# Replacements in an antibody Fv against UPF0122 protein BM613_09180

The target was UPF0122 protein BM613_09180 from Sulfoacidibacillus.

Target sequence (residues cited without a prefix): MNAPWNTLETHLLFDYYGALLTERQQKVLAMRLFDDLSLTEVAQELEITRQAVHDLFHRTVEQLKDYEQKLGLIAADRRRKKILDELIERLRKEFSVTEEILEALRDVMQG

Starting Fv (heavy chain H: and light chain L:, each numbered sequentially): VH: QVQLQQSGPGLVKPSQTLSLTCTVAGGSVSSNNYEWSWIRQPAGKGLEWIGRIFNLRSTYYNPSLKSRVTISVDTSKNQFSLRLSSVTAEDTAVYYCARVDYDDDVGSYRMVVWGKGTTVTVSS VL: AIRMTQSPSSLSASVGDRVTITCQASQDDDILVNWYQQKPGKAPKLLIYVASKLETGVPSRFSGSGFGTDFTFTISSLQPEDIATYYCQQANFYSWTFGQGTKLEIK

Co-folded model of the target and the binder:
């Protein structure tokens, strides 16, 4: 059961943009998102206050949202995946296309 | 040292939008280490926090004013601004801008640098 | 939002007196309290932050203490230049709240 701070949206933002964050920001997000540590547990590990952990986490999420607003990588991948899925469906319906070719097409979307 | 220079009209008519600007001198409005805040004070009354902005676009507002308030940053002019819509006589006050020093080890917010204040009267 | 209730609303004291102002938060939510001094016609000036730390350049006669919901601001020996209104303030990530202020006068 995911806690309120541990959402799919936050995981996606961290996956796409986490490398742009400082090491400290990455640590806090990873502990909260992947290890599901409480504010108190993270505060003890980093030797800062509980309020500082809370603020750092939420300030960092705001920063990640700003990156998506400016760069749009998540939105772009969603659009490409939708188009690709529609194209693959049409290729299967209307042409005799091998699974090897369809898999190559999927690899382009991920690359 | 950093100074905050306030500008904007001192008289605004009811139902109009109040627009104030604070220019950062001796520093950068784009600095990641600071936030920018607006505070107001009606004559003879206490201080009321209006809102803050950080990371250029992240805003948090006093819930009592949230529906009417916009705080924004203009990096080309090194300024941050307050807009308060649909003003009434109750919005007559001295308006202050302030720089917020944030301590990320403690989670504290300190308003150390303040503008001198702008007296705004809302009157027909 | 967290309400901050200051006491007293006003107070008169003599030069040299020990002055104490209190501030109570409506919720115990890891409150970090600041204290500001405001002289007539001037912007507020930060004196104390994180309940007890003195801001740079603030005289040592000013001090603060407290935790939880109860906070105290003290002037150990009142000086004539301390005539002002004093405000407590909490600040968290979401919203900030000032107390209503305490007007300090010299007898």
């Amino acid at each position: 059961m995911n806690a309120p701070w541990n959402t799919l949206e936050t995981h996606l933002l961290f996956d796409y943009y986490g490398a742009l964050l400082t090491e400290r920001q990455q640590k806090v997000l990873a502990m909260r998102l992947f290890d599901d540590l409480s504010l108190t547990e993270v505060a003890q590990e980093l030797e800062i206050t509980r309020q500082a952990v809370h603020d750092l986490f939420h300030r960092t999420v705001e920063q990640l949202k700003d990156y998506e607003q400016k760069l749009g990588l998540i939105a772009a991948d969603r659009r490409r995946k939708k188009i690709l899925d529609e194209l693959i469906e049409r290729l299967r319906k209307e042409f005799s296309v091998t699974e090897e070719i369809l898999e190559a097409l999927r690899d382009v979307m991920q690359g | 040292q950093v100074q905050l220079q306030q500008s904007g009209p001192g008289l605004v008519k009811p139902s109009q939008t109040l627009s104030l600007t604070c220019t950062v001198a001796g520093g950068s409005v784009s600095s990641n280490n600071y936030e920018w805040s607006w505070i107001r004070q009606p004559a003879g009354k206490g201080l009321e926090w209006i809102g803050r902005i950080f990371n250029l676009r992240s805003t948090y507002y006093n819930p009592s004013l949230k529906s009417r308030v916009t705080i924004s940053v203009d990096t080309s002019k090194n300024q941050f601004s307050l807009r308060l819509s649909s003003v009434t006589a109750e919005d007559t006050a001295v308006y202050y801008c302030a720089r917020v020093d944030y301590d990320d080890d403690v989670g504290s917010y300190r308003m150390v640098v303040w503008g001198k204040g702008t007296t705004v009267t809302v009157s027909s | 939002a967290i309400r901050m209730t200051q006491s007293p609303s006003s107070l008169s004291a003599s030069v040299g007196d020990r002055v104490t102002i209190t501030c109570q938060a409506s919720q115990d939510d890891d409150i970090l309290v600041n204290w500001y001094q405001q002289k007539p016609g001037k912007a507020p000036k930060l004196l104390i932050y994180v309940a007890s730390k003195l801001e740079t350049g603030v005289p040592s006669r000013f001090s603060g203490s407290g935790f939880g919901t109860d906070f105290t601001f003290t002037i150990s020996s009142l000086q004539p230049e301390d005539i002002a209104t004093y405000y407590c303030q909490q600040a968290n990530f979401y919203s900030w709240t000032f107390g209503q202020g305490t007007k300090l006068e010299i007898k």

All structures and binding effects reported here came from computation rather than measurement.

## Design 1

Replacing F with H at position H:54 and G with A at H:107 was predicted to make the Fv bind less strongly. In the starting sequence, H:F54 lay against R59 and E62, while H:G107 grazed T49, Q51, A52 and D55. The variant could not be placed reliably, so contacts did not explain the loss.

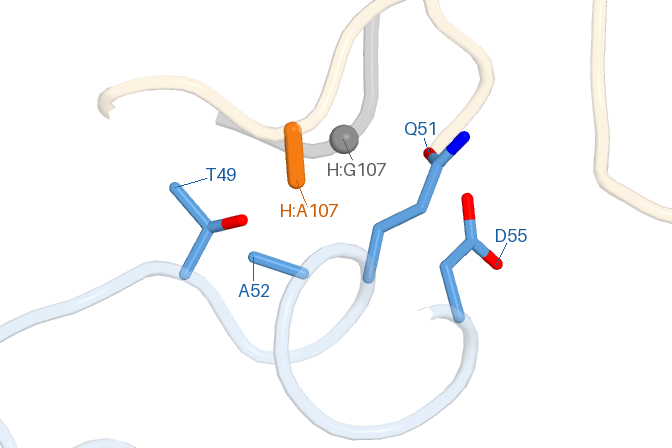
G to A at H:107 near T49, Q51, A52 and D55, with the old residue gray, the new one orange and the target blue. These views use one predicted model apiece and draw its polar contacts as dashes; a bond that most other predictions lack is treated as absent in the text.

## Design 2

With N to G at H:33 and S to N at H:58 swapped in, the Fv was expected to bind much like the parent sequence. H:33 made no steady contact in either form. H:N58 hydrogen-bonded to E62, which the serine had only rested against, but L:Y94 lost its bond to H54, possibly offsetting the gain. Neither replacement was kept.

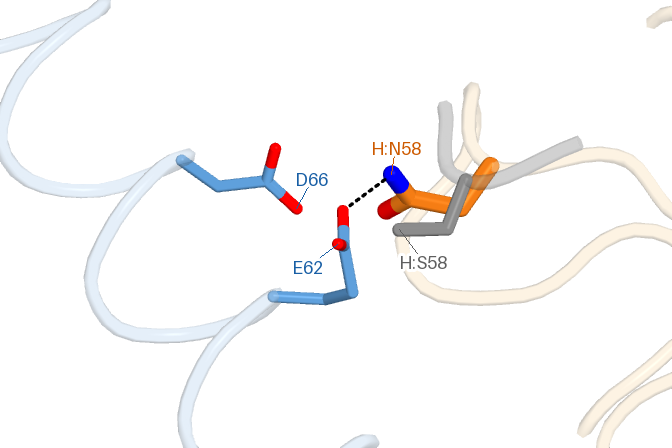
S to N at H:58, with E62 and D66.

## Design 3

With F to W at H:54 and R to K at H:57, the modelled grip was about the same. Tryptophan covered R59 and E62 as phenylalanine had, suggesting room for a larger ring. H:K57 turned glancing contacts into a salt bridge with D66 and a hydrogen bond to Q69, but the bonds from H:Y109 to D55 and L:Y94 to H54 disappeared. The parent sequence was retained.

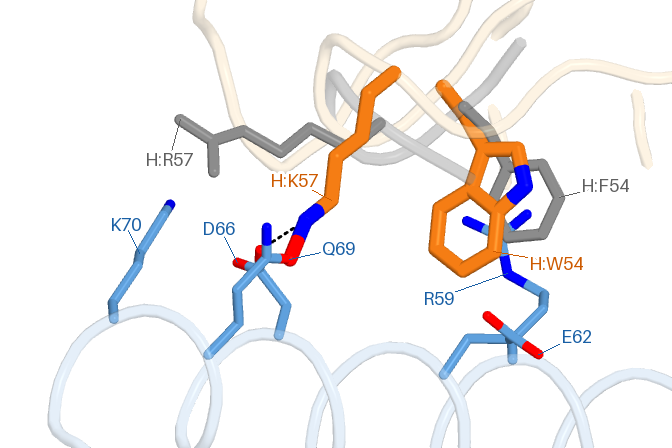
R to K at H:57 and F to W at H:54, with R59, E62, D66 and Q69.

## Design 4

D to Y at H:105 and F to G at L:93 brought predicted binding down relative to the parent sequence. H:D105 had formed a salt bridge with R24 and a backbone bond with T49, and L:F93 had spanned H54, D55, H58 and R59. No dependable structure emerged, although removing a ring from that helical surface was a plausible cost.

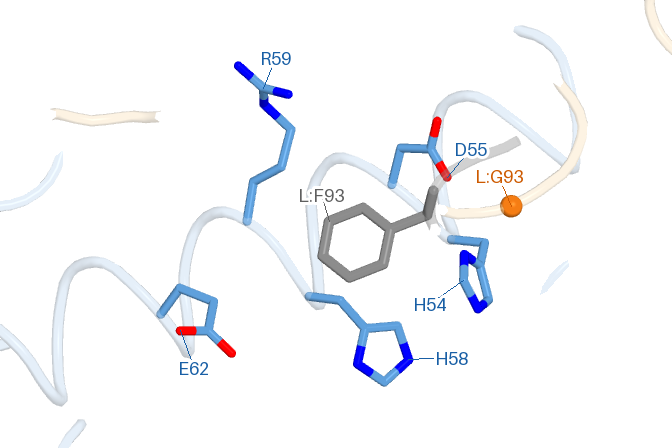
F to G at L:93, overlaid on the parent pose near H54, D55, H58 and R59.

## Design 5

The computed consequence of Y to N at H:102 and D to E at H:104 was weakened binding. H:Y102 had pressed against D55 and R59, and the H:D104 backbone had bonded to R24. The small, polar asparagine may have covered less surface, but the variant's placement was too uncertain to tell.

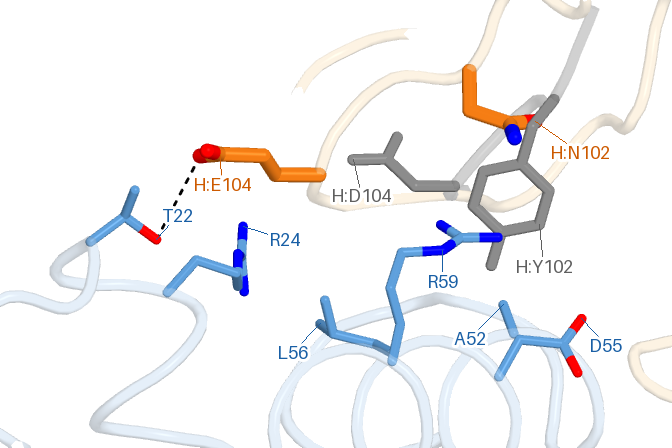
Y to N at H:102 and D to E at H:104, with T22, R24, D55 and R59.

## Design 6

Edited by F to E at H:54 and D to N at H:105, the Fv was predicted to bind less strongly. These replacements removed the ring lying on R59 and E62 and the charge paired with R24. Glutamate may have been repelled by E62, but without a reliable complex the cause remained open.

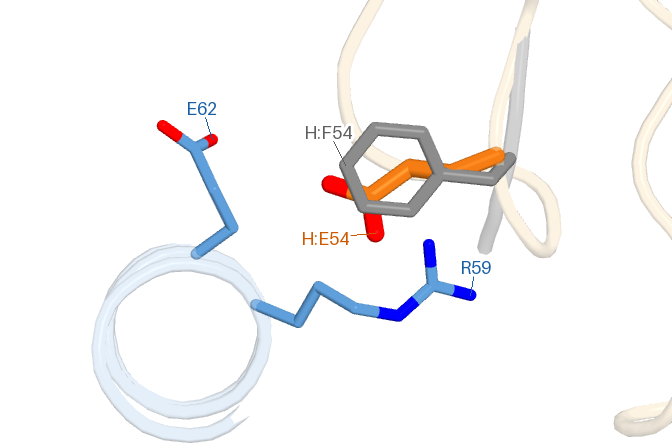
F to E at H:54, overlaid on the parent pose beside R59 and E62.

## Design 7

Swapping in R to V at H:57 and D to T at H:105 gave a stronger predicted binder, which became the parent sequence. H:V57 only brushed D66, much as arginine had brushed D66 and Q69. H:T105 gave up the R24 salt bridge and T49 backbone bond for faint contact with R24 and I48. The contacts did not account for the gain, but the salt bridge appeared dispensable.

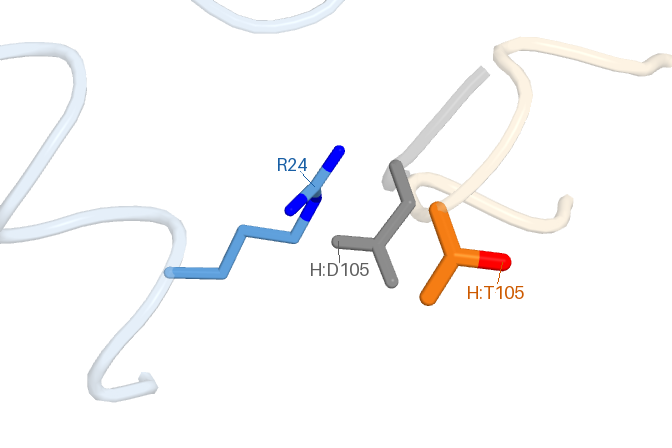
D to T at H:105 beside R24, with the earlier binder overlaid on the new pose.

## Design 8

With F to Y at H:54 and N to L at H:55, the Fv was modelled to grip the target better. Tyrosine preserved the packing on R59 and E62 and added a hydrogen bond to the R59 backbone. Leucine settled against E62, Q63 and D66, which asparagine had scarcely reached. H:Y109 also gained contact with R59, while H:Y60 lost its bond to E62. Fuller coverage of the helix probably helped, since even charged side chains offer nonpolar stems. Both replacements were carried forward.

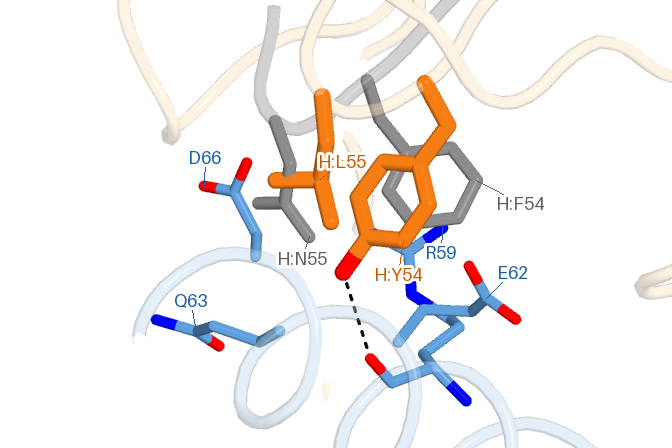
F to Y at H:54 and N to L at H:55, with R59, E62, Q63 and D66.

## Design 9

Y to H at H:109 and A to G at L:91 sent computed binding far below that of the parent sequence. H:Y109 had bonded to D55 and leaned on R59, whereas the shorter histidine hardly reached either. L:G91 lacked alanine's backbone bond to Q51, perhaps because glycine loosened the loop. H:Y54 also lost its bond to the R59 backbone. Either replacement could have caused the decline.

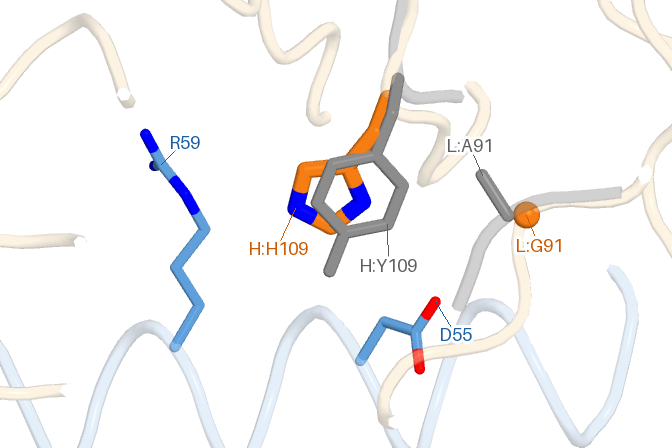
Y to H at H:109 and A to G at L:91, with D55 and R59.

## Design 10

The predicted result of D to Q at L:30 and F to H at L:93 was greatly weakened binding. Neutral L:Q30 stayed against T49 and R50 but could not form aspartate's salt bridge with R50. L:H93 gained a hydrogen bond to E62 but no longer covered H58. The bonds from H:Y109 to D55 and L:A91 to Q51 also vanished. The new contacts apparently could not offset these losses.

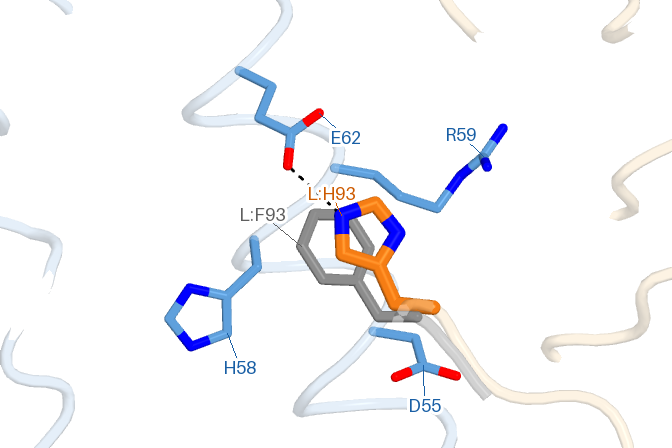
F to H at L:93, with D55, H58, R59 and E62.

## Design 11

After S to T at H:58 and F to S at L:93, the Fv was expected to bind far less strongly. H:S58 had hydrogen-bonded to E62, and L:F93 had covered D55, H58 and R59. The variant had no trustworthy pose. Loss of the ring was again a likely cause, although the threonine's effect could not be separated.

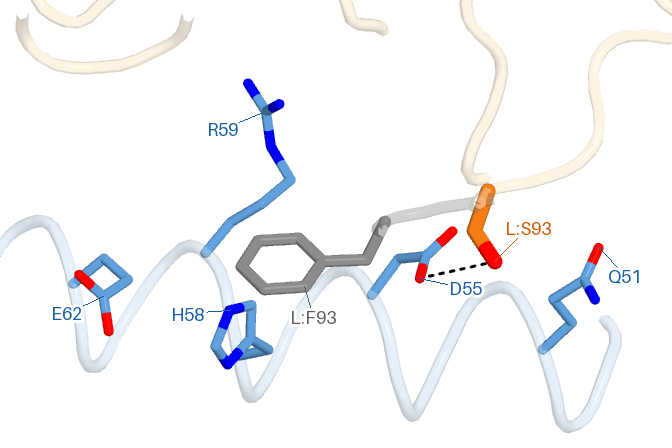
F to S at L:93, with Q51, D55, H58, R59 and E62.

## Design 12

Once L to R at H:56 and Y to F at H:102 were introduced, the Fv ended up a stronger predicted binder. H:R56 bonded to Q69 through its backbone, where leucine had made no steady contact. H:F102 extended the ring's packing from R59 alone to D55 and L56, suggesting that a ring without a hydroxyl suited this partly nonpolar patch. H:N32 also gained bonds to R59 and D66, although H:Y54 lost its bond to the R59 backbone. Both replacements entered the parent sequence.

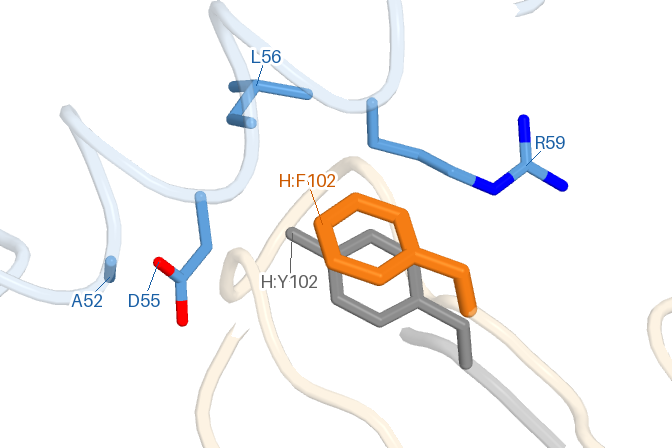
Y to F at H:102, with A52, D55, L56 and R59.

## Design 13

With N to G at H:32 and V to R at H:57, the modelled grip was worse. Glycine lost both of asparagine's hydrogen bonds, to R59 and D66. Arginine reached Q69 but gave up the packing that valine had by then established on E62, K65 and D66. Either loss may have outweighed the added packing by H:L55 and H:Y109.

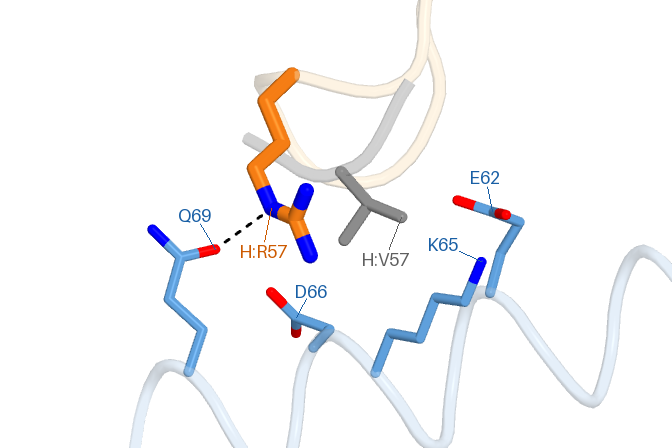
V to R at H:57, with E62, K65, D66 and Q69.

## Design 14

S to H at H:58 and L to R at L:32 lowered predicted binding relative to the parent sequence. H:H58 touched E62 without serine's hydrogen bond. L:R32 kept leucine's contact with A52, extended it to Q51 and formed a salt bridge with D55. That new charge pair seemingly did not make up for the losses, which included the H:N32 bonds to R59 and D66.

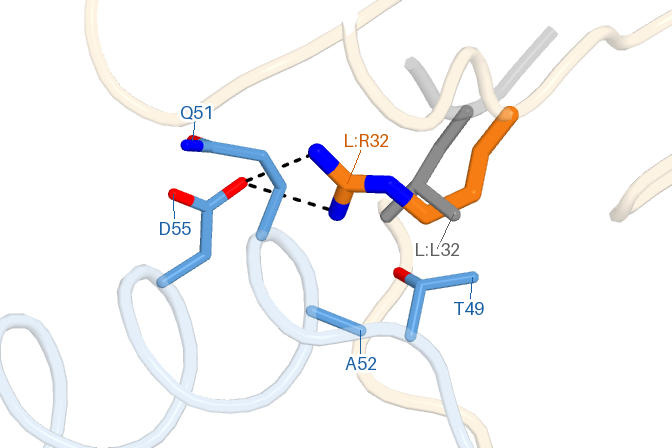
L to R at L:32, with T49, Q51, A52 and D55.

## Design 15

The computed effect of V to L at H:57 and D to P at L:29 was sharply weakened binding. H:V57 had fitted against E62, K65 and D66, while L:D29 had only skimmed Q51. Leucine may have crowded the helix, or proline may have distorted CDR-L1, but no reliable structure was available to decide.

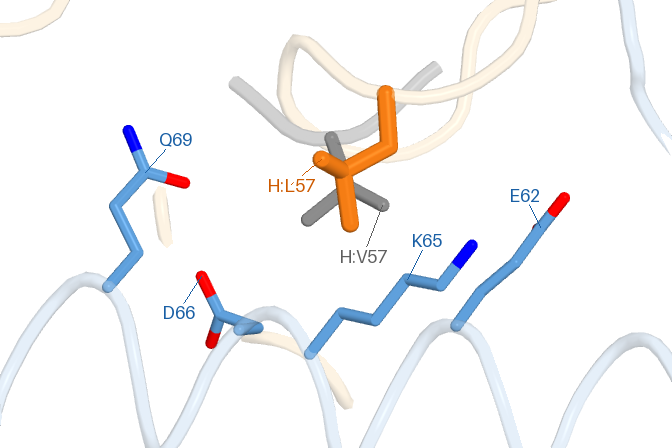
V to L at H:57, with E62, K65, D66 and Q69.

## Design 16

Edited by Y to F at H:54 and F to Y at L:93, the Fv was predicted to bind less strongly. H:F54 still covered R59, E62 and Q63 but lost the hydrogen bond to R59. L:Y93 exchanged packing on E62 for a hydrogen bond, and H:N32 traded its bonds to R59 and D66 for one to Q63. The result was consistent with a useful hydroxyl at H:54, though neither replacement was tested alone.

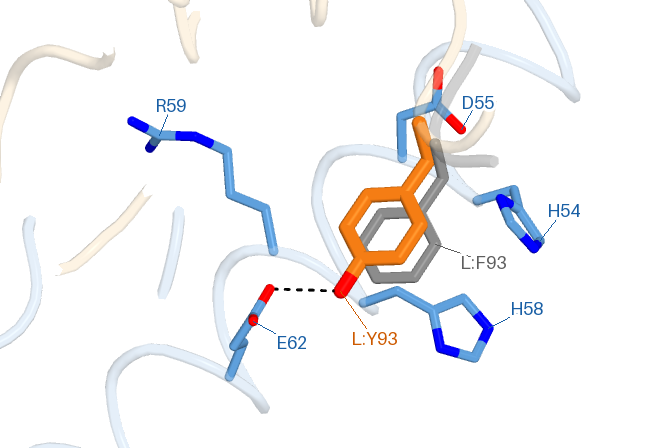
F to Y at L:93, with H54, D55, H58, R59 and E62.

## Design 17

Swapping in R to D at H:56 and I to V at L:31 left predicted binding close to that of the parent sequence. H:D56 lost the backbone bond to Q69 and sat near the like-charged D66. L:V31 lost a marginal contact with Q51, and L:A91 its bond to that residue. The tolerance suggested that neither replaced side chain was central to binding. Neither replacement was kept.

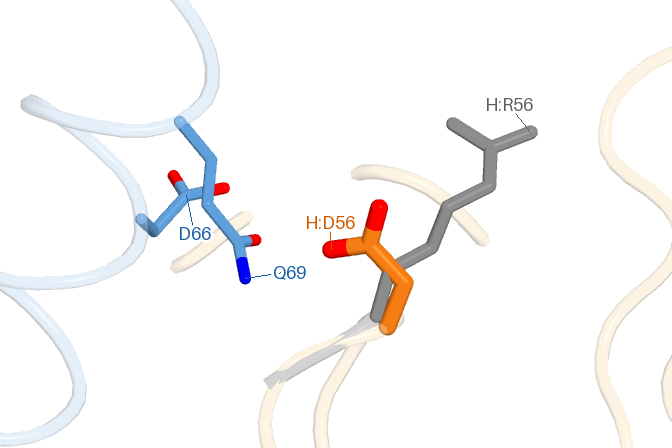
R to D at H:56, with D66 and Q69.

## Final sequence and target preferences

Design 12 was the best overall, with a confidently modelled interface and far stronger predicted binding than the start. It carried H:Y54, H:L55, H:R56, H:V57, H:F102 and H:T105, with the light chain unchanged.

Final sequence: VH: QVQLQQSGPGLVKPSQTLSLTCTVAGGSVSSNNYEWSWIRQPAGKGLEWIGRIYLRVSTYYNPSLKSRVTISVDTSKNQFSLRLSSVTAEDTAVYYCARVDFDDTVGSYRMVVWGKGTTVTVSS VL: AIRMTQSPSSLSASVGDRVTITCQASQDDDILVNWYQQKPGKAPKLLIYVASKLETGVPSRFSGSGFGTDFTFTISSLQPEDIATYYCQQANFYSWTFGQGTKLEIK

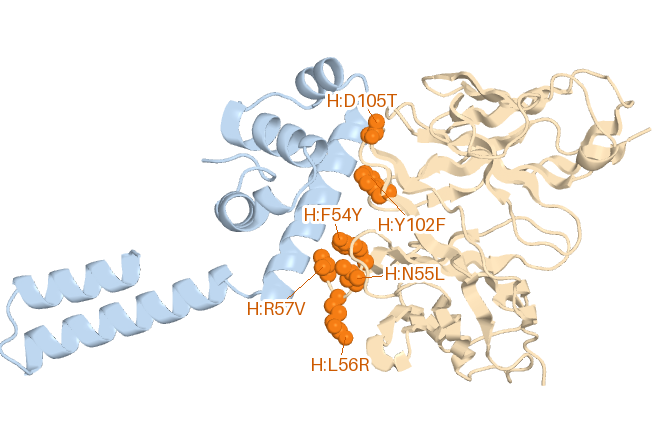
The final complex, with the target pale blue, the binder pale orange and side chains that differ from the start as orange spheres.

The predictions favored aromatic and aliphatic packing along the helical surface from D55 to D66. R59 was central, surrounded by tyrosine at H:54 and phenylalanines at H:102 and L:93, and paired with acidic H:E35. Leucine at H:55 and compact valine at H:57 extended the packing to D66. Around this core, the preferred sequence retained aspartate at L:30 for R50, serine at H:58 for E62, asparagine at H:32 for R59 and D66, and the pair H:Y109 and L:A91.

Because replacements came in pairs, individual preferences remained inferences. The predictions argued most consistently against replacing L:F93, as every design that did so fared worse. They also disfavored designs with histidine or glutamate at H:54, asparagine at H:102, or leucine at H:57 together with proline at L:29. Salt bridges alone were a poor guide: designs adding them to D55 or D66 did not improve predicted binding, while one that gave up the bridge to R24 did.